Antibody Fv edits against a Chloroflexota HTH domain-containing protein

The target was a helix-turn-helix (HTH) domain-containing protein from Chloroflexota, possibly a single domain of it.

Target sequence: MFGNKQRKQERLQEIAEVLQQHEAISQAALARQLQMNRATLHKDLADLEKAGILLAEDDAGRLSLFSWRRRR

The site spanned a helical face from K8 to Q20, a helix end and loop from D47 to L55, and residues around E23 and L65. It combined hydrophobic side chains with charged and polar neighbours.

Starting Fv: VH: QVQLPESGPRLVKPSETLSLTCSVSGESIDAEGTTWTWIRQHPGKGLEWIGNIYIFGITYYSPSLKTRLTISIDTSKNQFYLRLNSATAADTAVYYCARRRSTREKDDDSVVIDKVWGQGTTVTVSS VL: DIVMTQSPLSLPVTPGEPASISCRSSQSPLNRKRYTYRDWYLQKPGQSPQLLIYLLSNRASGVPDRFSGSGSGTYFTLKISRVEAEDVGVYYCMQRSILLYTFGQGTKVEIK

Predicted starting complex, target first:
């Protein structure tokens, strides 16, 4: 009846897995790869942070799954 | 103070499902930044990670166990569970639950890690 | 996929002397400025494991300063500057991506 919509749980897991495959990826490129609406992806990224799957952002705004920085 | 007692049957017959419960006290199981983990240790051997569950039902499993494994959470009972289908003697082990909490400090880009382990429960798979 | 190889697997020690345990992962960290999680655990006889070192080099609460962690590339190391009798037990390294975890085989440290 409906297409292959992912449930929120499955969608969050897929986002984290794709982020793991990239050293850094822009939010736009991530949305394209996941075939996701940009607004939904933005909300889902916030939910990953709440779940303790922390994100990192480089100077160009690209994302990765680094949940910490080495302190100096 | 957080405590994580494990419970469930100590003897499981081959081909049956191994089912364990971790009861969480001292904090809410849906607390943000918290990872709930199952780990096991075979007799006389080292630690083996089984899998994690996070809030929103996100799960990640050891590739070697993934096809038989379900980890689930019940926030109303403040518990999370291990279910391992089609048990064999190779699943005989001490099973631990654990909690990792990752906290970002305000005004600082650092993360503090705190980890608590249950006491472990021995499960034997035998006829 | 990730394999963690500890060396040595058995380490007899004399109290007061230094000890070193190494761990090699089959996969490198993402880059040299950011490390994947690299932790060390100690399991004393008859006890549950306890966290010693998290995120390569941070000592967990209550861990004496004689324990230190370091590493680069695929190698990371736990050092004990002066072994004490209470330090006996099995030491495990762990490396994880954010999603998947792998323990090393363990290093049994015992008084010779």
């Amino acid at each position: 009846m409906f297409g292959n919509k992912q449930r929120k749980q499955e969608r969050l897991q897929e986002i984290a897995e794709v982020l793991q495959q990239h050293e850094a990826i822009s939010q736009a490129a991530l949305a394209r790869q996941l075939q996701m609406n940009r607004a939904t992806l933005h909300k889902d990224l916030a939910d990953l942070e709440k779940a303790g799957i922390l994100l990192a952002e480089d100077d160009a705004g690209r994302l990765s799954l680094f949940s910490w920085r080495r302190r100096r | 103070q957080v405590q994580l007692p494990e419970s469930g049957p100590r003897l499981v017959k081959p081909s049956e499902t191994l089912s364990l419960t971790c009861s969480v006290s001292g904090e809410s199981i849906d607390a943000e930044g918290t990872t709930w983990t199952w780990i096991r240790q075979h007799p006389g051997k080292g630690l083996e990670w089984i899998g994690n569950i996070y809030i929103f039902g996100i799960t990640y499993y050891s590739p070697s166990l993934k096809t038989r494994l379900t980890i689930s959470i019940d926030t109303s009972k403040n518990q999370f569970y291990l279910r391992l289908n089609s048990a064999t003697a190779a699943d005989t082990a001490v099973y631990y639950c654990a909690r990792r909490r990752s906290t970002r400090e305000k005004d600082d880009d650092s993360v503090v890690i705190d980890k608590v382990w249950g006491q472990g429960t021995t499960v034997t798979v035998s006829s | 996929d990730i394999v963690m190889t500890q060396s040595p697997l058995s380490l007899p020690v004399t109290p007061g002397e230094p000890a070193s345990i190494s761990c090699r992962s089959s996969q490198s960290p993402l880059n040299r400025k950011r490390y994947t999680y690299r932790d060390w655990y100690l399991q004393k006889p008859g006890q549950s494991p306890q966290l010693l070192i998290y995120l390569l080099s941070n000592r967990a609460s209550g861990v004496p300063d004689r324990f230190s962690g370091s590493g680069s590339g695929t190698y990371f190391t736990l050092k004990i500057s002066r072994v004490e009798a209470e330090d006996v037990g099995v030491y495990y390294c762990m490396q994880r991506s954010i999603l998947l975890y792998t323990f090393g085989q363990g290093t049994k440290v015992e008084i010779k």

Binder residues are marked VH or VL, and numbering is sequential along each chain. All structures and effects came from computational prediction of the interface, and none was confirmed by experiment.

1. With G to W at VH position 33 and Y to L at VH position 54, predicted affinity fell sharply. VH G33 had formed a backbone-to-backbone hydrogen bond with target K50, and VH Y54 had rested on target A51 and I53. The mutant could not be placed reliably. Tryptophan may have crowded a close backbone approach, although the edits were not tested separately.

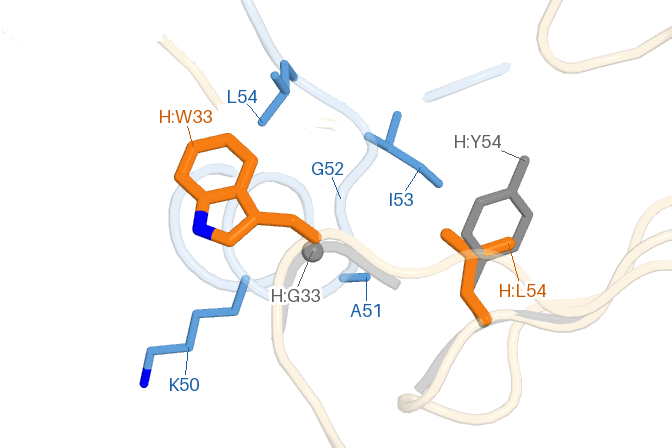
G to W at VH position 33 and Y to L at VH position 54 are overlaid on the earlier pose near target K50, A51 and I53, with old side chains gray, new ones orange and target residues blue. Only one of the repeated predictions is pictured each time, with dashes for its possible hydrogen bonds; the discussion ignores those that don't recur across predictions.

2. I to L at VH position 58 with L to P at VL position 99 was predicted to be severely damaging. VH I58 had contacted target L12, Q13 and I53, while VL L99 had covered target A16, E17, Q20 and L65. No dependable binding mode emerged, perhaps because proline distorted its loop or leucine's different branching fitted poorly.

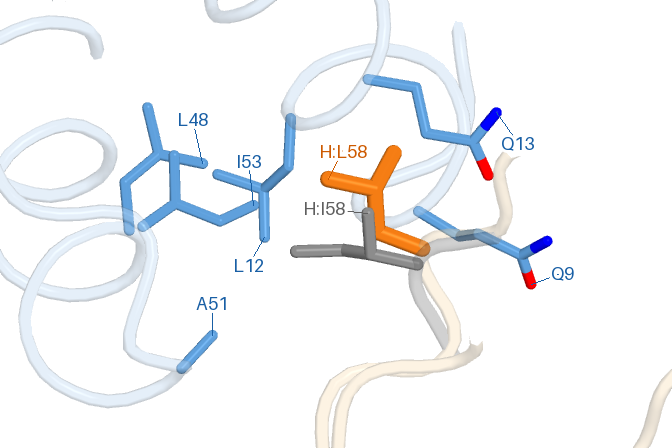
I to L at VH position 58 is overlaid on the earlier pose beside target L12, Q13 and I53.

3. After Y to K at VH position 54 and Y to L at VL position 37, predicted affinity fell. The VH tyrosine had lain against target A51 and I53, and the VL tyrosine against target S67. The mutant's placement was uncertain, but a charge facing two nonpolar residues was a plausible cost.

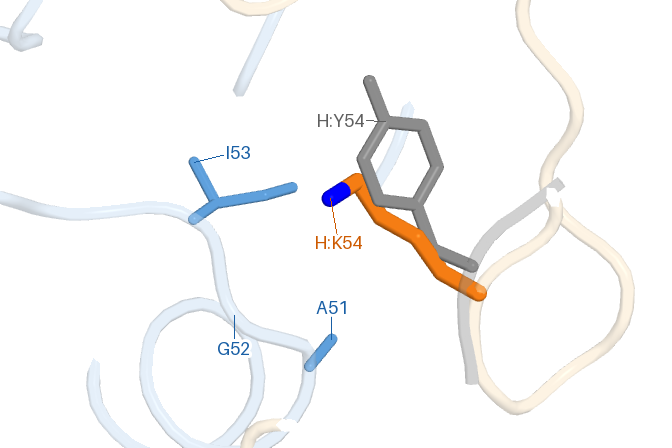
Y to K at VH position 54 is shown with target A51, G52 and I53.

4. F to V at VH position 56 and R to G at VH position 104 lowered predicted affinity greatly. VH F56 had packed against target K8, L12 and D47. VH R104 had made a salt bridge to target E49 and a hydrogen bond to the target L55 backbone. The smaller replacements probably lacked that reach, and no reliable complex was modelled.

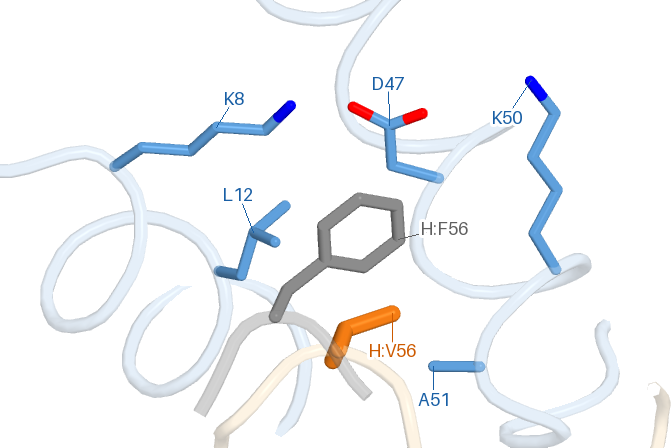
F to V at VH position 56 is overlaid on the earlier pose among target K8, L12 and D47.

5. F to E at VH position 56 with Y to R at VH position 60 was predicted to be highly damaging. VH Y60 had lain along target Q13 and E17, hydrogen bonding to the backbone of the former. New contacts could not be assigned, though glutamate at VH position 56 would be expected to suit neither hydrophobic L12 nor acidic D47 on the target.

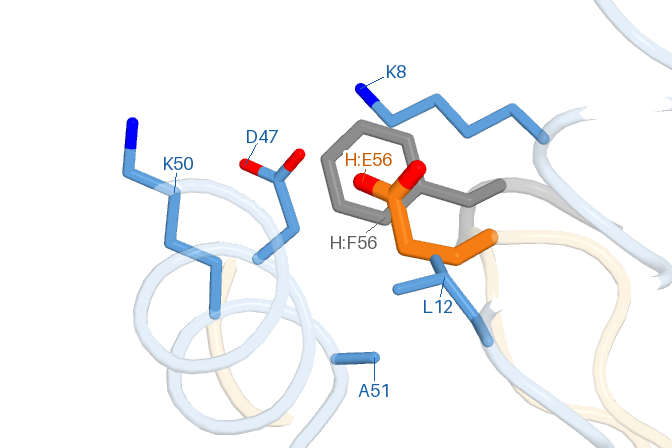
F to E at VH position 56 is shown with target K8, L12 and D47.

6. With G to E at VH position 57 and S to V at VH position 102, predicted affinity rose. VH E57 kept the backbone hydrogen bond to target Q9 and added a salt bridge to target K5. VH V102 met target L54, where serine had made no stable contact. Either charge pairing or hydrophobic burial could have helped. This mutant replaced the starting Fv as the running best.

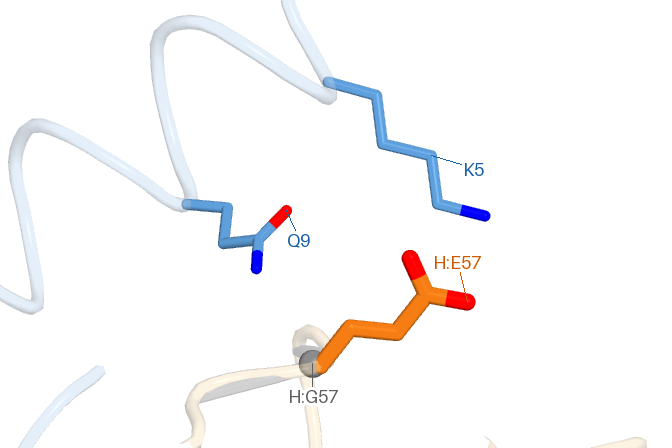
G to E at VH position 57 is shown with target K5 and Q9.

7. V to T at VH position 112 and I to V at VL position 98 were predicted to be tolerated, with little change. Neither residue at VH position 112 engaged the target consistently, and VL V98 still reached target L65 despite being one carbon smaller. The edits were not retained.

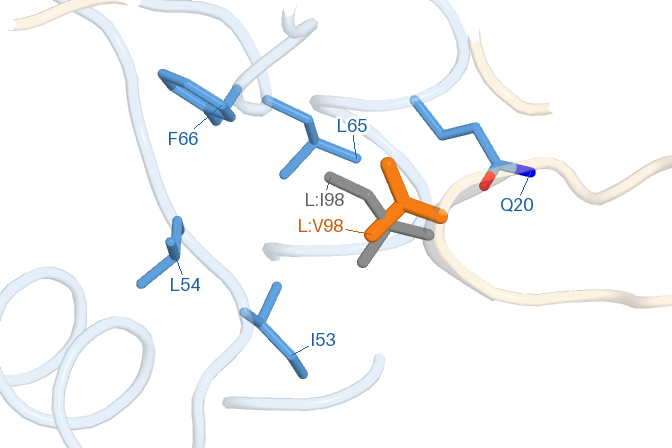
I to V at VL position 98 is shown near target Q20, I53 and L65.

8. T to P at VH position 59 with K to N at VL position 33 caused a steep fall in predicted affinity. The VH T59 backbone had hydrogen bonded to target Q13, and VL K33 had leaned on target E23. The mutant found no convincing orientation. Proline's lack of a backbone NH and the loss of positive charge beside a glutamate were both possible causes.

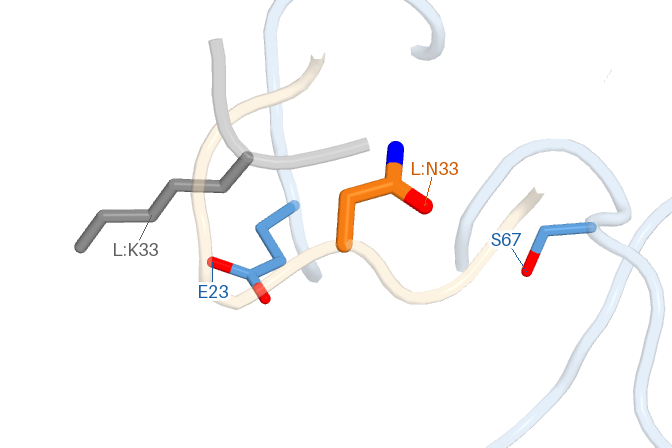
K to N at VL position 33 is overlaid on the earlier pose near target E23 and S67.

9. Y to W at VH position 60 with I to V at VL position 98 was predicted to be advantageous. Tryptophan gave up tyrosine's contacts with target Q13 and spread over target A16, E17 and Q20. VL V98 added contact with target Q20, and VL L99 with target L65, while the VH E57 salt bridge disappeared. Because the valine edit had appeared neutral in mutant 7, the larger ring was the likelier contributor. Both edits entered the running best.

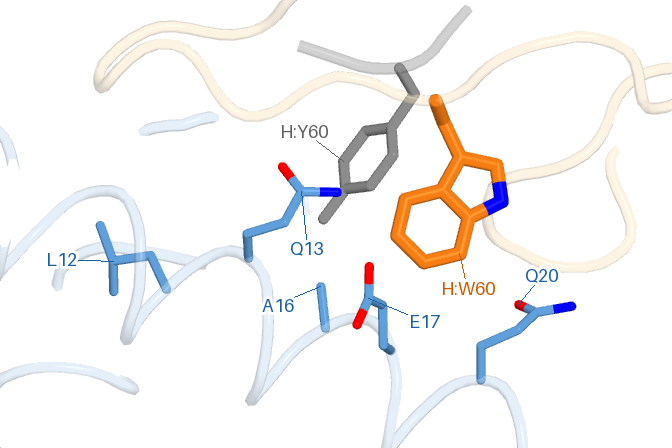
Y to W at VH position 60 is shown with target Q13, A16, E17 and Q20.

10. Following Y to M at VH position 54 and T to S at VL position 36, predicted affinity rose, and both edits were kept. VH M54 preserved contact with target A51 and I53, a nonpolar patch that may suit its flexible chain. VL S36 only grazed target S67, as threonine had, and also target W68. Elsewhere, VH R104 and VH V111 gained packing against target L54 while other contacts lapsed, so no single cause stood out.

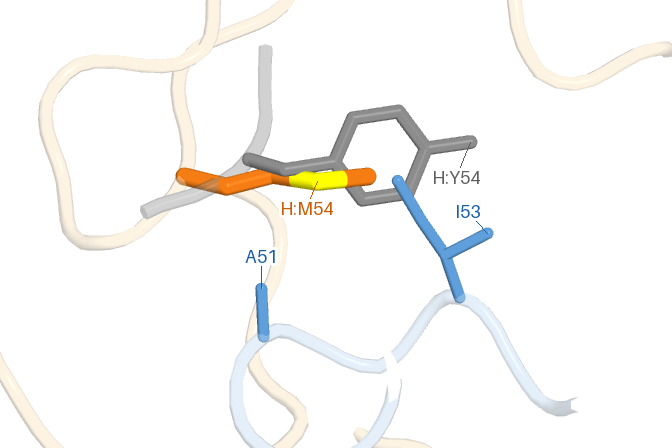
Y to M at VH position 54 is shown with target A51 and I53.

11. W to R at VH position 60 with L to G at VL position 55 was predicted to be strongly damaging. Arginine engaged the same target residues as tryptophan, adding a hydrogen bond to the Q13 backbone and a salt bridge to E17. Glycine lost only a marginal contact with target W68. These contacts did not explain the drop, though lost aromatic surface or a loosened VL loop might have contributed.

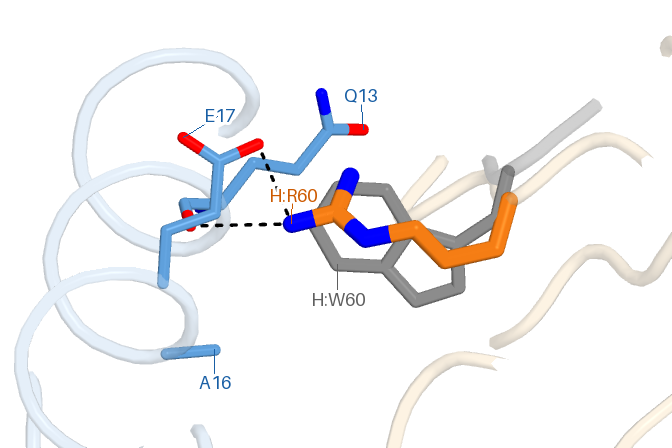
W to R at VH position 60 is shown with target Q13, A16 and E17.

12. With R to V at VH position 104 and N to I at VL position 58, predicted affinity fell a long way. Valine touched target R69 in place of arginine's contacts with target E49, L54 and L55, whereas the VL edit removed only a faint contact with target W68. The Fv shifted, and VH V102 and VH V111 left target L54, suggesting that arginine had anchored CDR-H3.

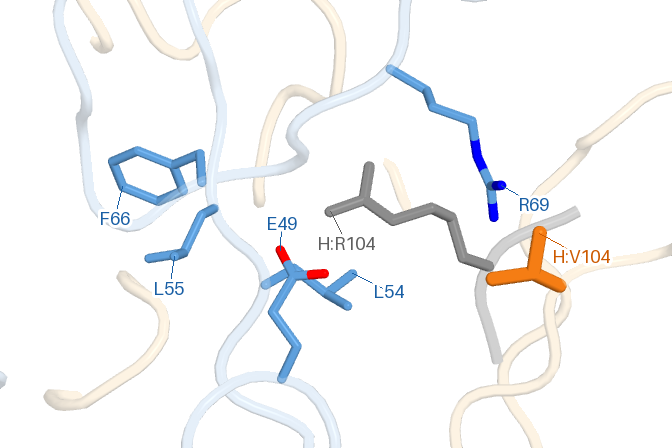
R to V at VH position 104 is shown with target E49, L54, L55 and R69.

13. E to L at VH position 32 with R to S at VH position 104 was predicted to be very damaging. VH E32 had rested against target K50, so both edits removed a charge beside an opposite one. No trustworthy complex resulted, which fitted an anchoring role for arginine without isolating it.

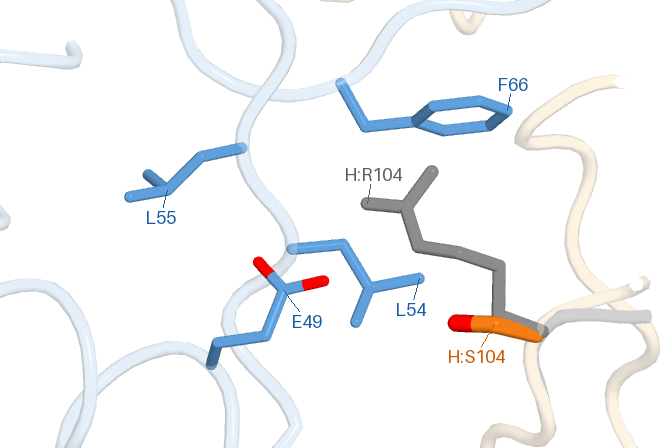
R to S at VH position 104 is overlaid on the earlier pose near target E49, L54 and L55.

14. S to L at VL position 36 and V to I at VL position 98 left predicted affinity essentially unchanged. VL L36 replaced glancing contacts with a backbone hydrogen bond to target W68. VL I98 reached target I53 but lost valine's backbone hydrogen bond to target Q20. Gains and losses may have cancelled, and the running best stood.

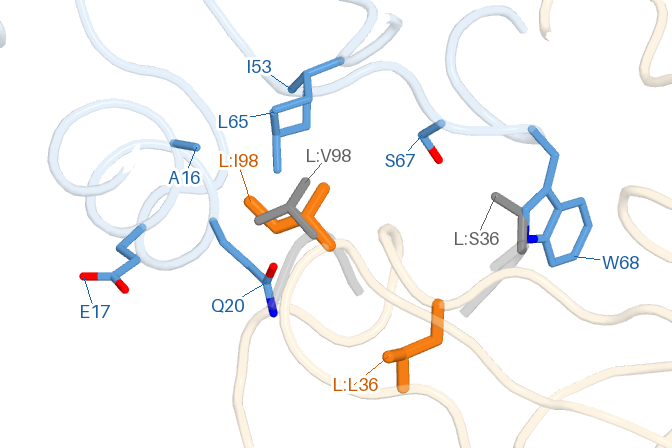
V to I at VL position 98 and S to L at VL position 36 are shown with target A16, Q20, I53 and W68.

15. Y to H at VL position 35 and S to N at VL position 97 raised predicted affinity. VL Y35 had lacked a persistent contact in the running best, whereas histidine hydrogen bonded to the backbones of target H22 and L65 and packed against target E23 and L65. VL N97 exchanged serine's hydrogen bond to target Q20 for packing, and VL N31 lost its bond to target H22. The compact polar ring offered a plausible explanation, but the edits were tested and kept together.

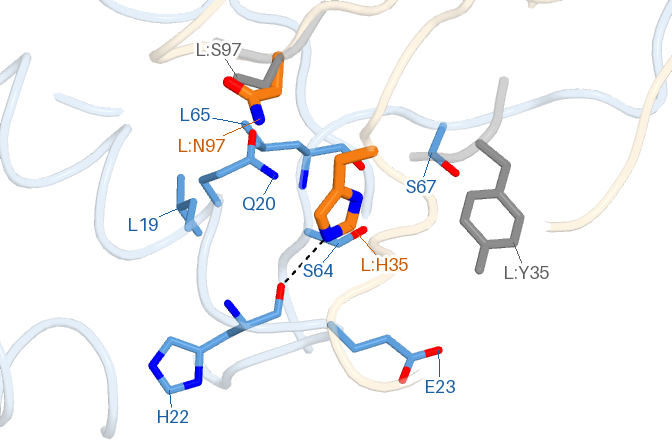
Y to H at VL position 35 and S to N at VL position 97 are shown with target Q20, H22, E23 and L65, the old binder overlaid on the new pose.

Mutant 15 was the best overall, with predicted affinity far above that of the starting Fv. It carried VH M54, E57, W60 and V102, together with VL H35, S36, N97 and V98.

Final Fv: VH: QVQLPESGPRLVKPSETLSLTCSVSGESIDAEGTTWTWIRQHPGKGLEWIGNIMIFEITWYSPSLKTRLTISIDTSKNQFYLRLNSATAADTAVYYCARRRVTREKDDDSVVIDKVWGQGTTVTVSS VL: DIVMTQSPLSLPVTPGEPASISCRSSQSPLNRKRHSYRDWYLQKPGQSPQLLIYLLSNRASGVPDRFSGSGSGTYFTLKISRVEAEDVGVYYCMQRNVLLYTFGQGTKVEIK

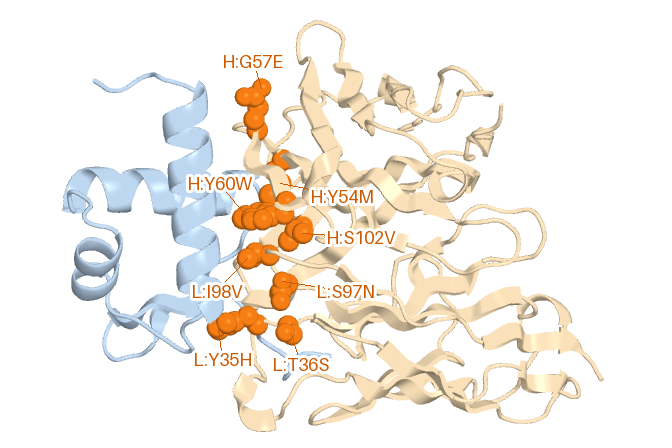
The final complex is shown with the target pale blue, the binder pale orange and side chains that differ from the start as orange spheres.

The predictions favored a largely hydrophobic CDR-H2 against the target helices: VH M54 on target A51 and I53, VH F56 and I58 around target L12, and a large aromatic at VH position 60 over target A16 and E17. Backbone hydrogen bonds from VH G33, E57 and T59 accompanied this packing. In CDR-H3, they favored VH R104 paired with target E49, and valines at VH positions 102 and 111 on target L54. In VL, they favored a small hydrogen-bonding ring at position 35 and aliphatic residues at positions 98 and 99 near target Q20.

The predictions disfavored mutants with charge at VH positions 54, 56 or 60, bulk at VH position 33, proline at VH position 59 or VL position 99, or a small residue in place of VH R104. Since every mutant carried two edits, these preferences for individual positions remained inferences.